# A Minibinder at the Tyrosine Patch of a Tannerella Exonuclease

A tyrosine stood out from one helix of the target, an exonuclease from Tannerella forsythia, offering both an aromatic face and a hydroxyl group. Beside it lay hydrophobic residues, charged strands and an acidic N-terminal loop. No binder described here was made or assayed, so all structures and outcomes are computed.

Target sequence: MKTEEVQKEGVIIALDVESDGLQGRIFAIGAVVYNQKGIEIGRYSRRTSSLLLLDGWTCENVLPAVEEIRSVDGWEALMFNFGRFYKYMCDLYDVRVLWHRGYLLEGFLFRQLVAIDAIDVSYIPYLPIEVASYLEIAGYPGDKLDNYLEFKGIKIEGEGVRHHPVYDSIAAYRAYESLKEELKPF

Starting binder, 68 residues: MSELTDRELRLMAEWKRNPAQLAQARILIARFASEEAISFDDVDEQEEFFRDTLQEFYAAADEWEARR

The two are predicted to dock like this:
Amino acid sequence: MKTEEVQKEGVIIALDVESDGLQGRIFAIGAVVYNQKGIEIGRYSRRTSSLLLLDGWTCENVLPAVEEIRSVDGWEALMFNFGRFYKYMCDLYDVRVLWHRGYLLEGFLFRQLVAIDAIDVSYIPYLPIEVASYLEIAGYPGDKLDNYLEFKGIKIEGEGVRHHPVYDSIAAYRAYESLKEELKPF
Amino acid sequence: MSELTDRELRLMAEWKRNPAQLAQARILIARFASEEAISFDDVDEQEEFFRDTLQEFYAAADEWEARR
Repeated sequence: MKTEEVQKEGVIIALDVESDGLQGRIFAIGAVVYNQKGIEIGRYSRRTSSLLLLDGWTCENVLPAVEEIRSVDGWEALMFNFGRFYKYMCDLYDVRVLWHRGYLLEGFLFRQLVAIDAIDVSYIPYLPIEVASYLEIAGYPGDKLDNYLEFKGIKIEGEGVRHHPVYDSIAAYRAYESLKEELKPF
Repeated sequence: MSELTDRELRLMAEWKRNPAQLAQARILIARFASEEAISFDDVDEQEEFFRDTLQEFYAAADEWEARR
């Protein structure tokens, strides 16, 4: 009989993906793990080795930001590689996933992970933190994360540029913490 | 690295004797890493840290049991 256990500590995994348009495959994933003190304790950054993209906007605007990211061989390898990372975090921590407007792409990532058995269905984040909703409740346009960060003077240094999935994950997390403080009495 | 409390040392000693409790030992180590603001670049680095720290904590539990 066991009568005493150590409970998992809560963490937030801020998550961002890049895909070849809205209908294309995910080719880059970035995530940053934050403890309850807001300190980074882990991160993930991988892309597919092939960046042959069909979407012209993605080629022009996203590809330059992600070229230096460590690669894996193809989409399936990326899914299993991230799935291993995510499962490992969920096994050790009480994980909440955080994103900005992630229903279509980041949510789709998790459905794909389950579909190919990279993770068990029990790992799907059922209570993700949607930063767009926090922006809207606070009175800001939910789709204007960059404008909010600029308004608050929040700068992300040394992490690349917009469309890099680690940069965008950090941006979403930083906005979330600022919005939580702004909404505290609310 | 912060020192383990007497409670944590007792738990480590119990878990060392019961390999089915390895998951609990890993959870304790993860909490410890978080409290010390230790960051990992990937799963392999994290696994190496947990493996090494587990051996350190087992040694600490052995010493604690020998003294009590």

Each trial altered the binder and was compared with the template, the best design up to that point.

## S to D at position 34, D to Y at position 44

These substitutions sent predicted binding sharply down, leaving no reliable pose. S34, in helix 2, had hydrogen-bonded to target E9 and N35, and D44, in helix 3, had formed a salt bridge with target R84. Repulsion from E9 or loss of the bridge could have been responsible.

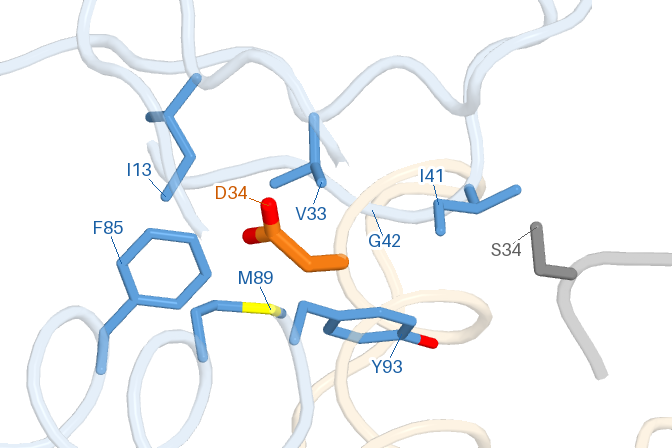
Binder S to D at position 34 with target residues including I41, F85 and Y93; the old side chain is gray, the new orange and the target blue. Dashes in these pictures mark polar contacts in a single prediction; the text follows the consensus of the predictions, so the two can differ.

## W to Y at position 15

The modelled interaction benefited greatly from this substitution, and the variant became the template. W15, in helix 1, had rested against target V6. Tyrosine kept that contact, reached target T3 and hydrogen-bonded to the backbone of E4, although binder F50 lost touch with target Y88. A smaller ring bearing a hydroxyl apparently suited this polar loop.

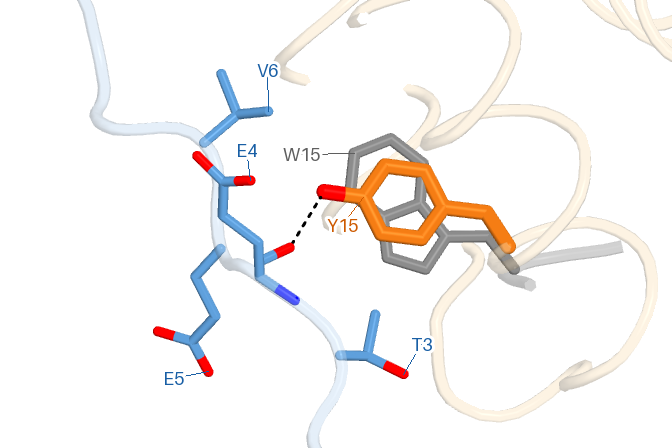
Binder W to Y at position 15 with target T3, E4, E5 and V6.

## I to N at position 27, L to E at position 28

The prediction for this pair was much weaker binding, with no dependable placement. Both original helix 2 residues had covered target V6, and I27 also met K8. Polar replacements probably made poor partners for valine.

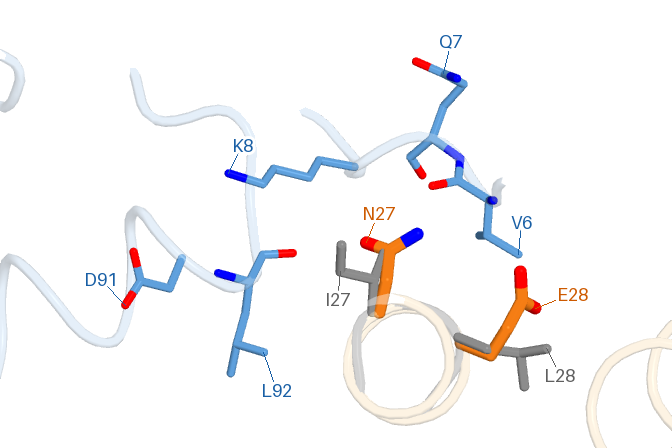
The substitutions at binder positions 27 and 28 with target V6, Q7 and K8.

## A to N at position 30, F to W at position 40

With N30 and W40, expected binding fell steeply and the pose became uncertain. A30, in helix 2, had nestled against target L92 and Y93, while loop residue F40 paired backbone to backbone with target R43. Either larger side chain might have disturbed these close approaches.

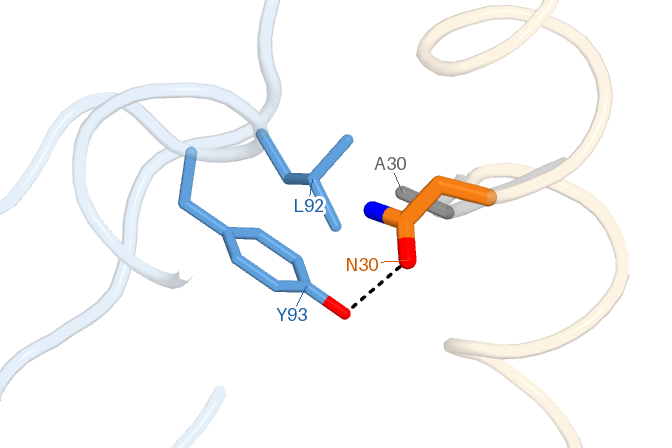
Binder A to N at position 30 with target L92 and Y93.

## S to M at position 39

The predicted interaction suffered badly with M39, which yielded no credible complex. The loop serine had touched target I41 and hydrogen-bonded to the backbone of G42. Methionine presumably gave up that bond without offering a polar interaction in return.

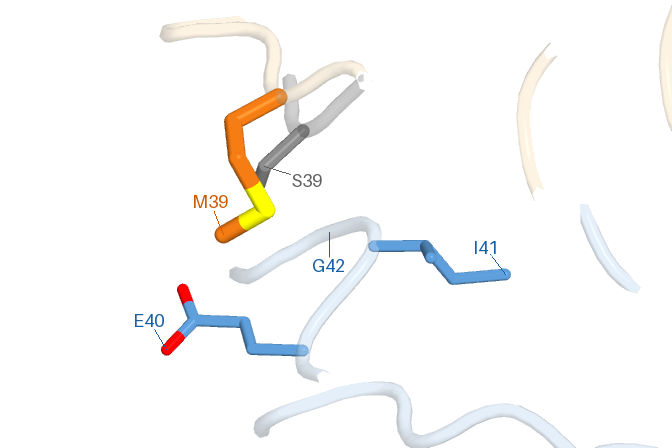
Binder S to M at position 39 with target E40, I41 and G42.

## I to W at position 27, L to W at position 28

The tryptophans were predicted to reduce binding greatly, and no trustworthy pose emerged. They were hydrophobic like the residues they replaced, but perhaps too bulky to fit around target V6.

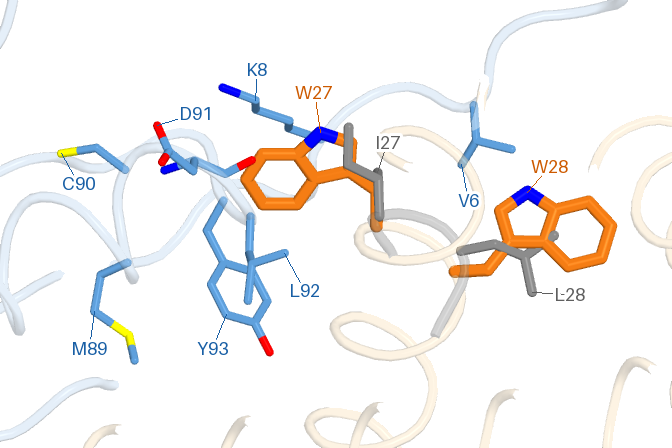
Tryptophans at binder positions 27 and 28 with target residues including V6, K8 and L92.

## L to M at position 28

This substitution alone drove computed binding far down and left the docking unresolved. Leucine's branched shape may have fitted target V6 in a way that flexible methionine, like glutamate and tryptophan, could not reproduce.

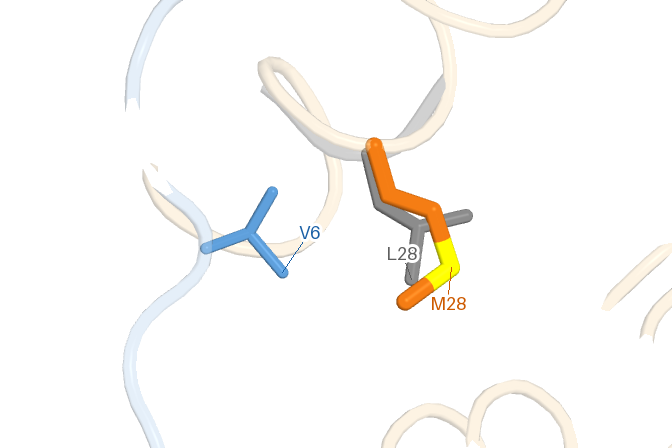
Binder L to M at position 28 with target V6.

## A to V at position 30, S to F at position 34

The modelled interaction with this variant deteriorated severely, and its position was uncertain. Valine added bulk where alanine had met target L92 and Y93, while phenylalanine removed the hydroxyl beside E9 and N35. Their effects could not be separated.

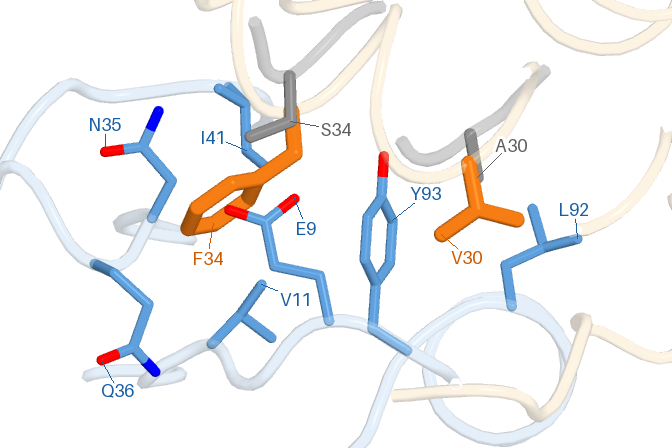
The substitutions at binder positions 30 and 34 with target E9, N35, L92 and Y93.

## E to D at position 47

The forecast for D47 was a large loss of binding, without a convincing pose. E47, in helix 3, had lain against target Y88 and hydrogen-bonded to it. Aspartate kept the charge but was one methylene shorter, suggesting that reach mattered.

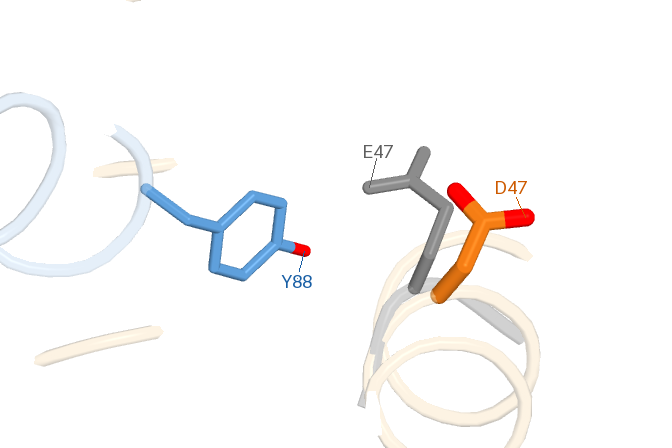
Binder E to D at position 47 with target Y88.

## L to H at position 11, D to Y at position 44

Together these put predicted binding far below the template's, with no settled arrangement. L11, in helix 1, had leaned on target E4, and Y44 again removed the bridge to target R84. Because Y44 was never tried alone, its share remained unknown.

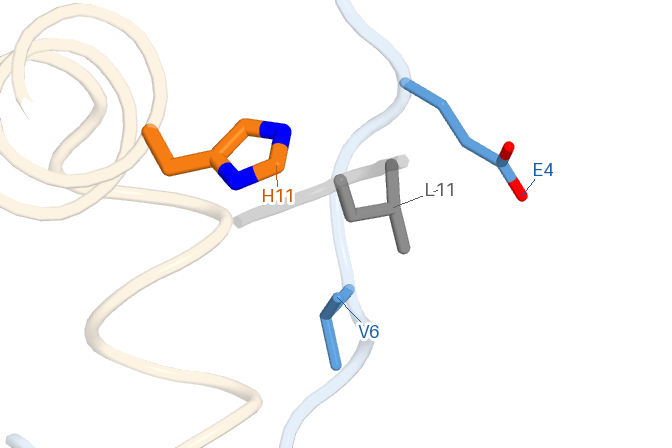
Binder L to H at position 11 with target E4 and V6.

## Q to G at position 24, R to K at position 31

The computed interaction suffered heavily with this pair, and no reliable pose remained. From helix 2, Q24 and R31 had hydrogen-bonded to the target backbone at V6 and Q7, respectively. Glycine lacked a side chain and lysine lacked arginine's reach, so either could have loosened the hold on this loop.

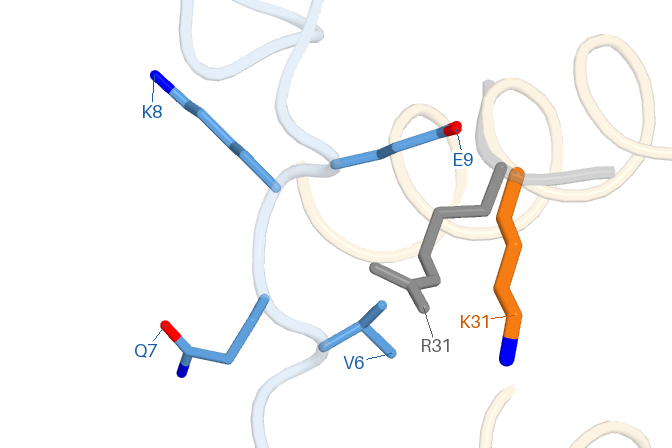
Binder R to K at position 31 with target V6, Q7, K8 and E9.

## Q to L at position 21

Leucine here was predicted to weaken binding greatly, leaving the placement in doubt. Q21, in a binder loop, had only rested against target T3, a contact that did not explain so large an effect.

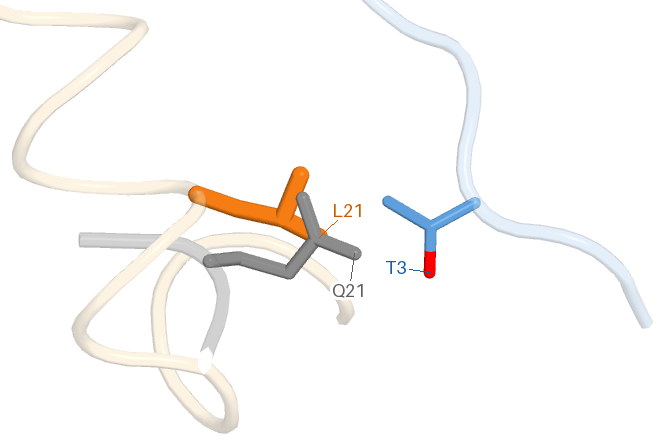
Binder Q to L at position 21 with target T3.

## F to L at position 50

With L50, modelled binding dropped sharply. F50, in helix 3, had reached target L92, whereas leucine found no lasting partner. The binder shifted, and its Y15 lost contact with target T3, E4 and V6, suggesting that the ring had helped seat the whole binder.

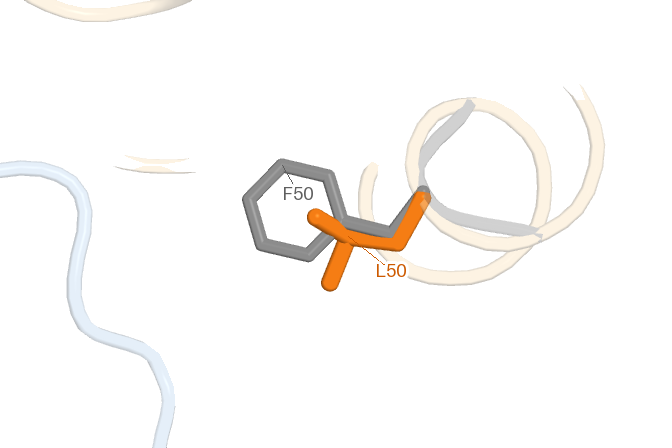
Binder F to L at position 50, with no target residue near enough to draw.

## R to Y at position 26

The predicted interaction was essentially unaffected by this substitution, and the template was retained. R26, in helix 2, had hydrogen-bonded to target Y88. Tyrosine only grazed target L92, but binder F50 regained contact with Y88, possibly offsetting the lost bond.

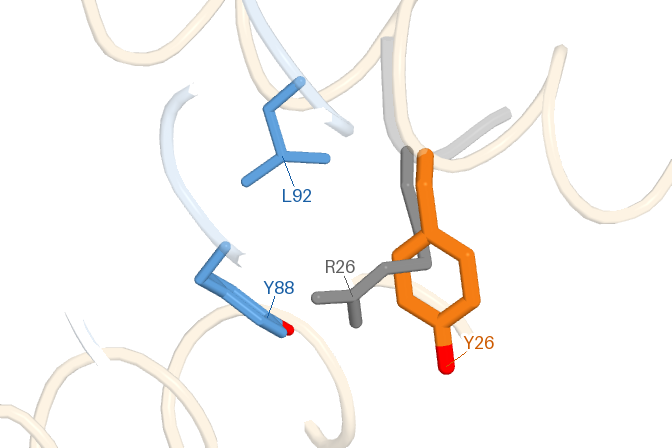
Binder R to Y at position 26 with target Y88 and L92.

## Q to R at position 24

The prediction for R24 was far poorer binding and an ill-defined pose. Glutamine had lain along target E5 and bonded to the backbone of V6. Despite the acidic surroundings, the length and geometry of the amide seemed to matter more than charge.

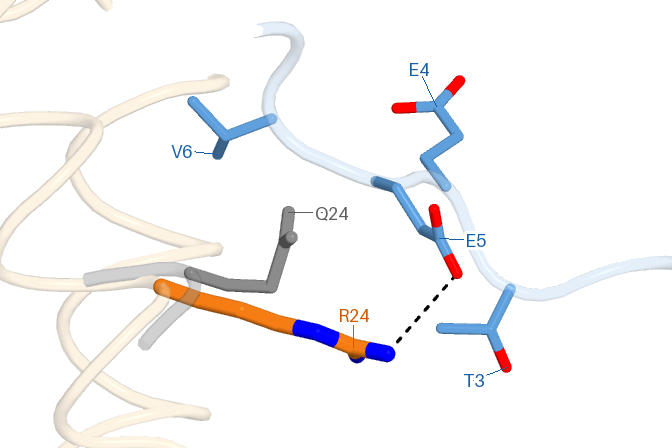
Binder Q to R at position 24 with target T3, E4, E5 and V6.

## R to K at position 31, D to L at position 42

These substitutions sent expected binding steeply down, with no dependable docking. R31 had met target V6, Q7 and E9, and loop residue D42 had paired with target R70. Leucine could not form that salt bridge, but lysine may also have contributed.

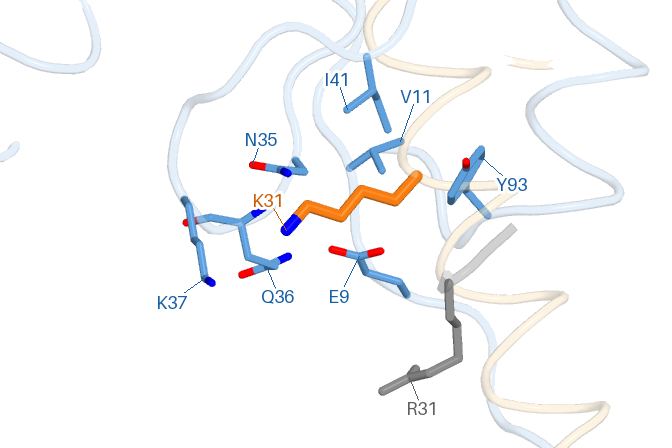
Binder R to K at position 31 with target residues including E9, N35 and Y93.

## V to P at position 43

The modelled interaction was greatly impaired by P43, and no credible pose was found. Valine had sat against target R84, F85 and Y88. Proline may have fitted that surface poorly or distorted the start of helix 3.

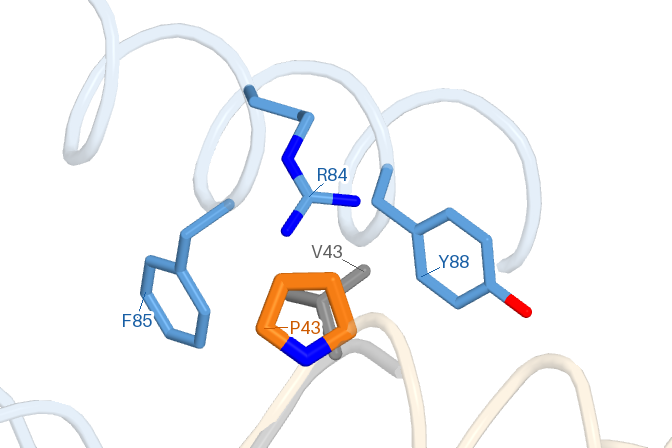
Binder V to P at position 43 with target R84, F85 and Y88.

## S to R at position 39, Q to M at position 46

This pair was predicted to enhance binding, and the variant became the template. R39 gave up serine's bond to target G42 but kept I41 and formed a salt bridge with E40, a compensation unavailable to methionine, though it also approached the like-charged R43. M46, in helix 3, kept glutamine's contact with target Y88 and added hydrophobic M89. Binder Y15 lost touch with target V6. Neither substitution was tried alone, so neither could be credited separately.

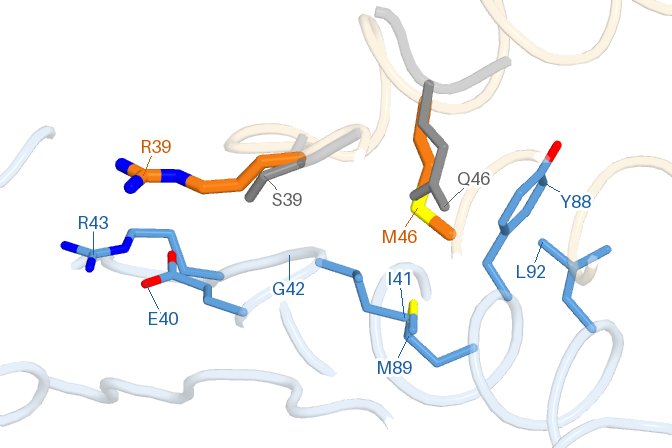
The substitutions at binder positions 39 and 46 with target E40, I41, R43, Y88 and M89.

## The final design

The best design carried Y15, R39 and M46, and was predicted to bind far better than the starting binder.

Final sequence: MSELTDRELRLMAEYKRNPAQLAQARILIARFASEEAIRFDDVDEMEEFFRDTLQEFYAAADEWEARR

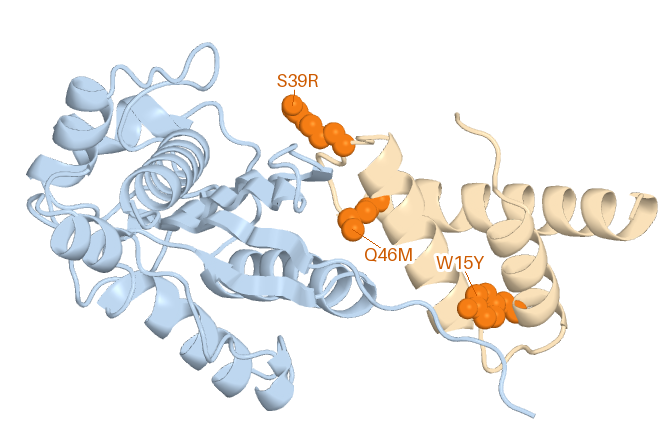
The final complex, with the target pale blue, the binder pale orange and the substituted side chains as orange spheres.

## What the target asked of a binder

Along the target's N-terminal loop, the predictions favored binder tyrosine at position 15, glutamine at 21 and 24, and leucine at 28. Around the target helix bearing Y88 and L92, they favored binder valine at 43, the reach of glutamate at 47 and phenylalanine at 50. Position 26 accepted either arginine or tyrosine.

Evidence from paired substitutions was less specific. It supported arginine at binder position 39 together with methionine at 46, and keeping hydrophobic L11 and I27, small A30 and S34, backbone-bonding R31 and F40, and acidic D42 and D44 opposite the target's arginines.

The predictions argued against polar or very bulky pairs over target V6, proline at binder position 43, and surrendering a polar contact without replacement. Even the conservative substitutions at positions 28, 47 and 50 carried large predicted costs, suggesting that this site read shape and length as closely as chemical class.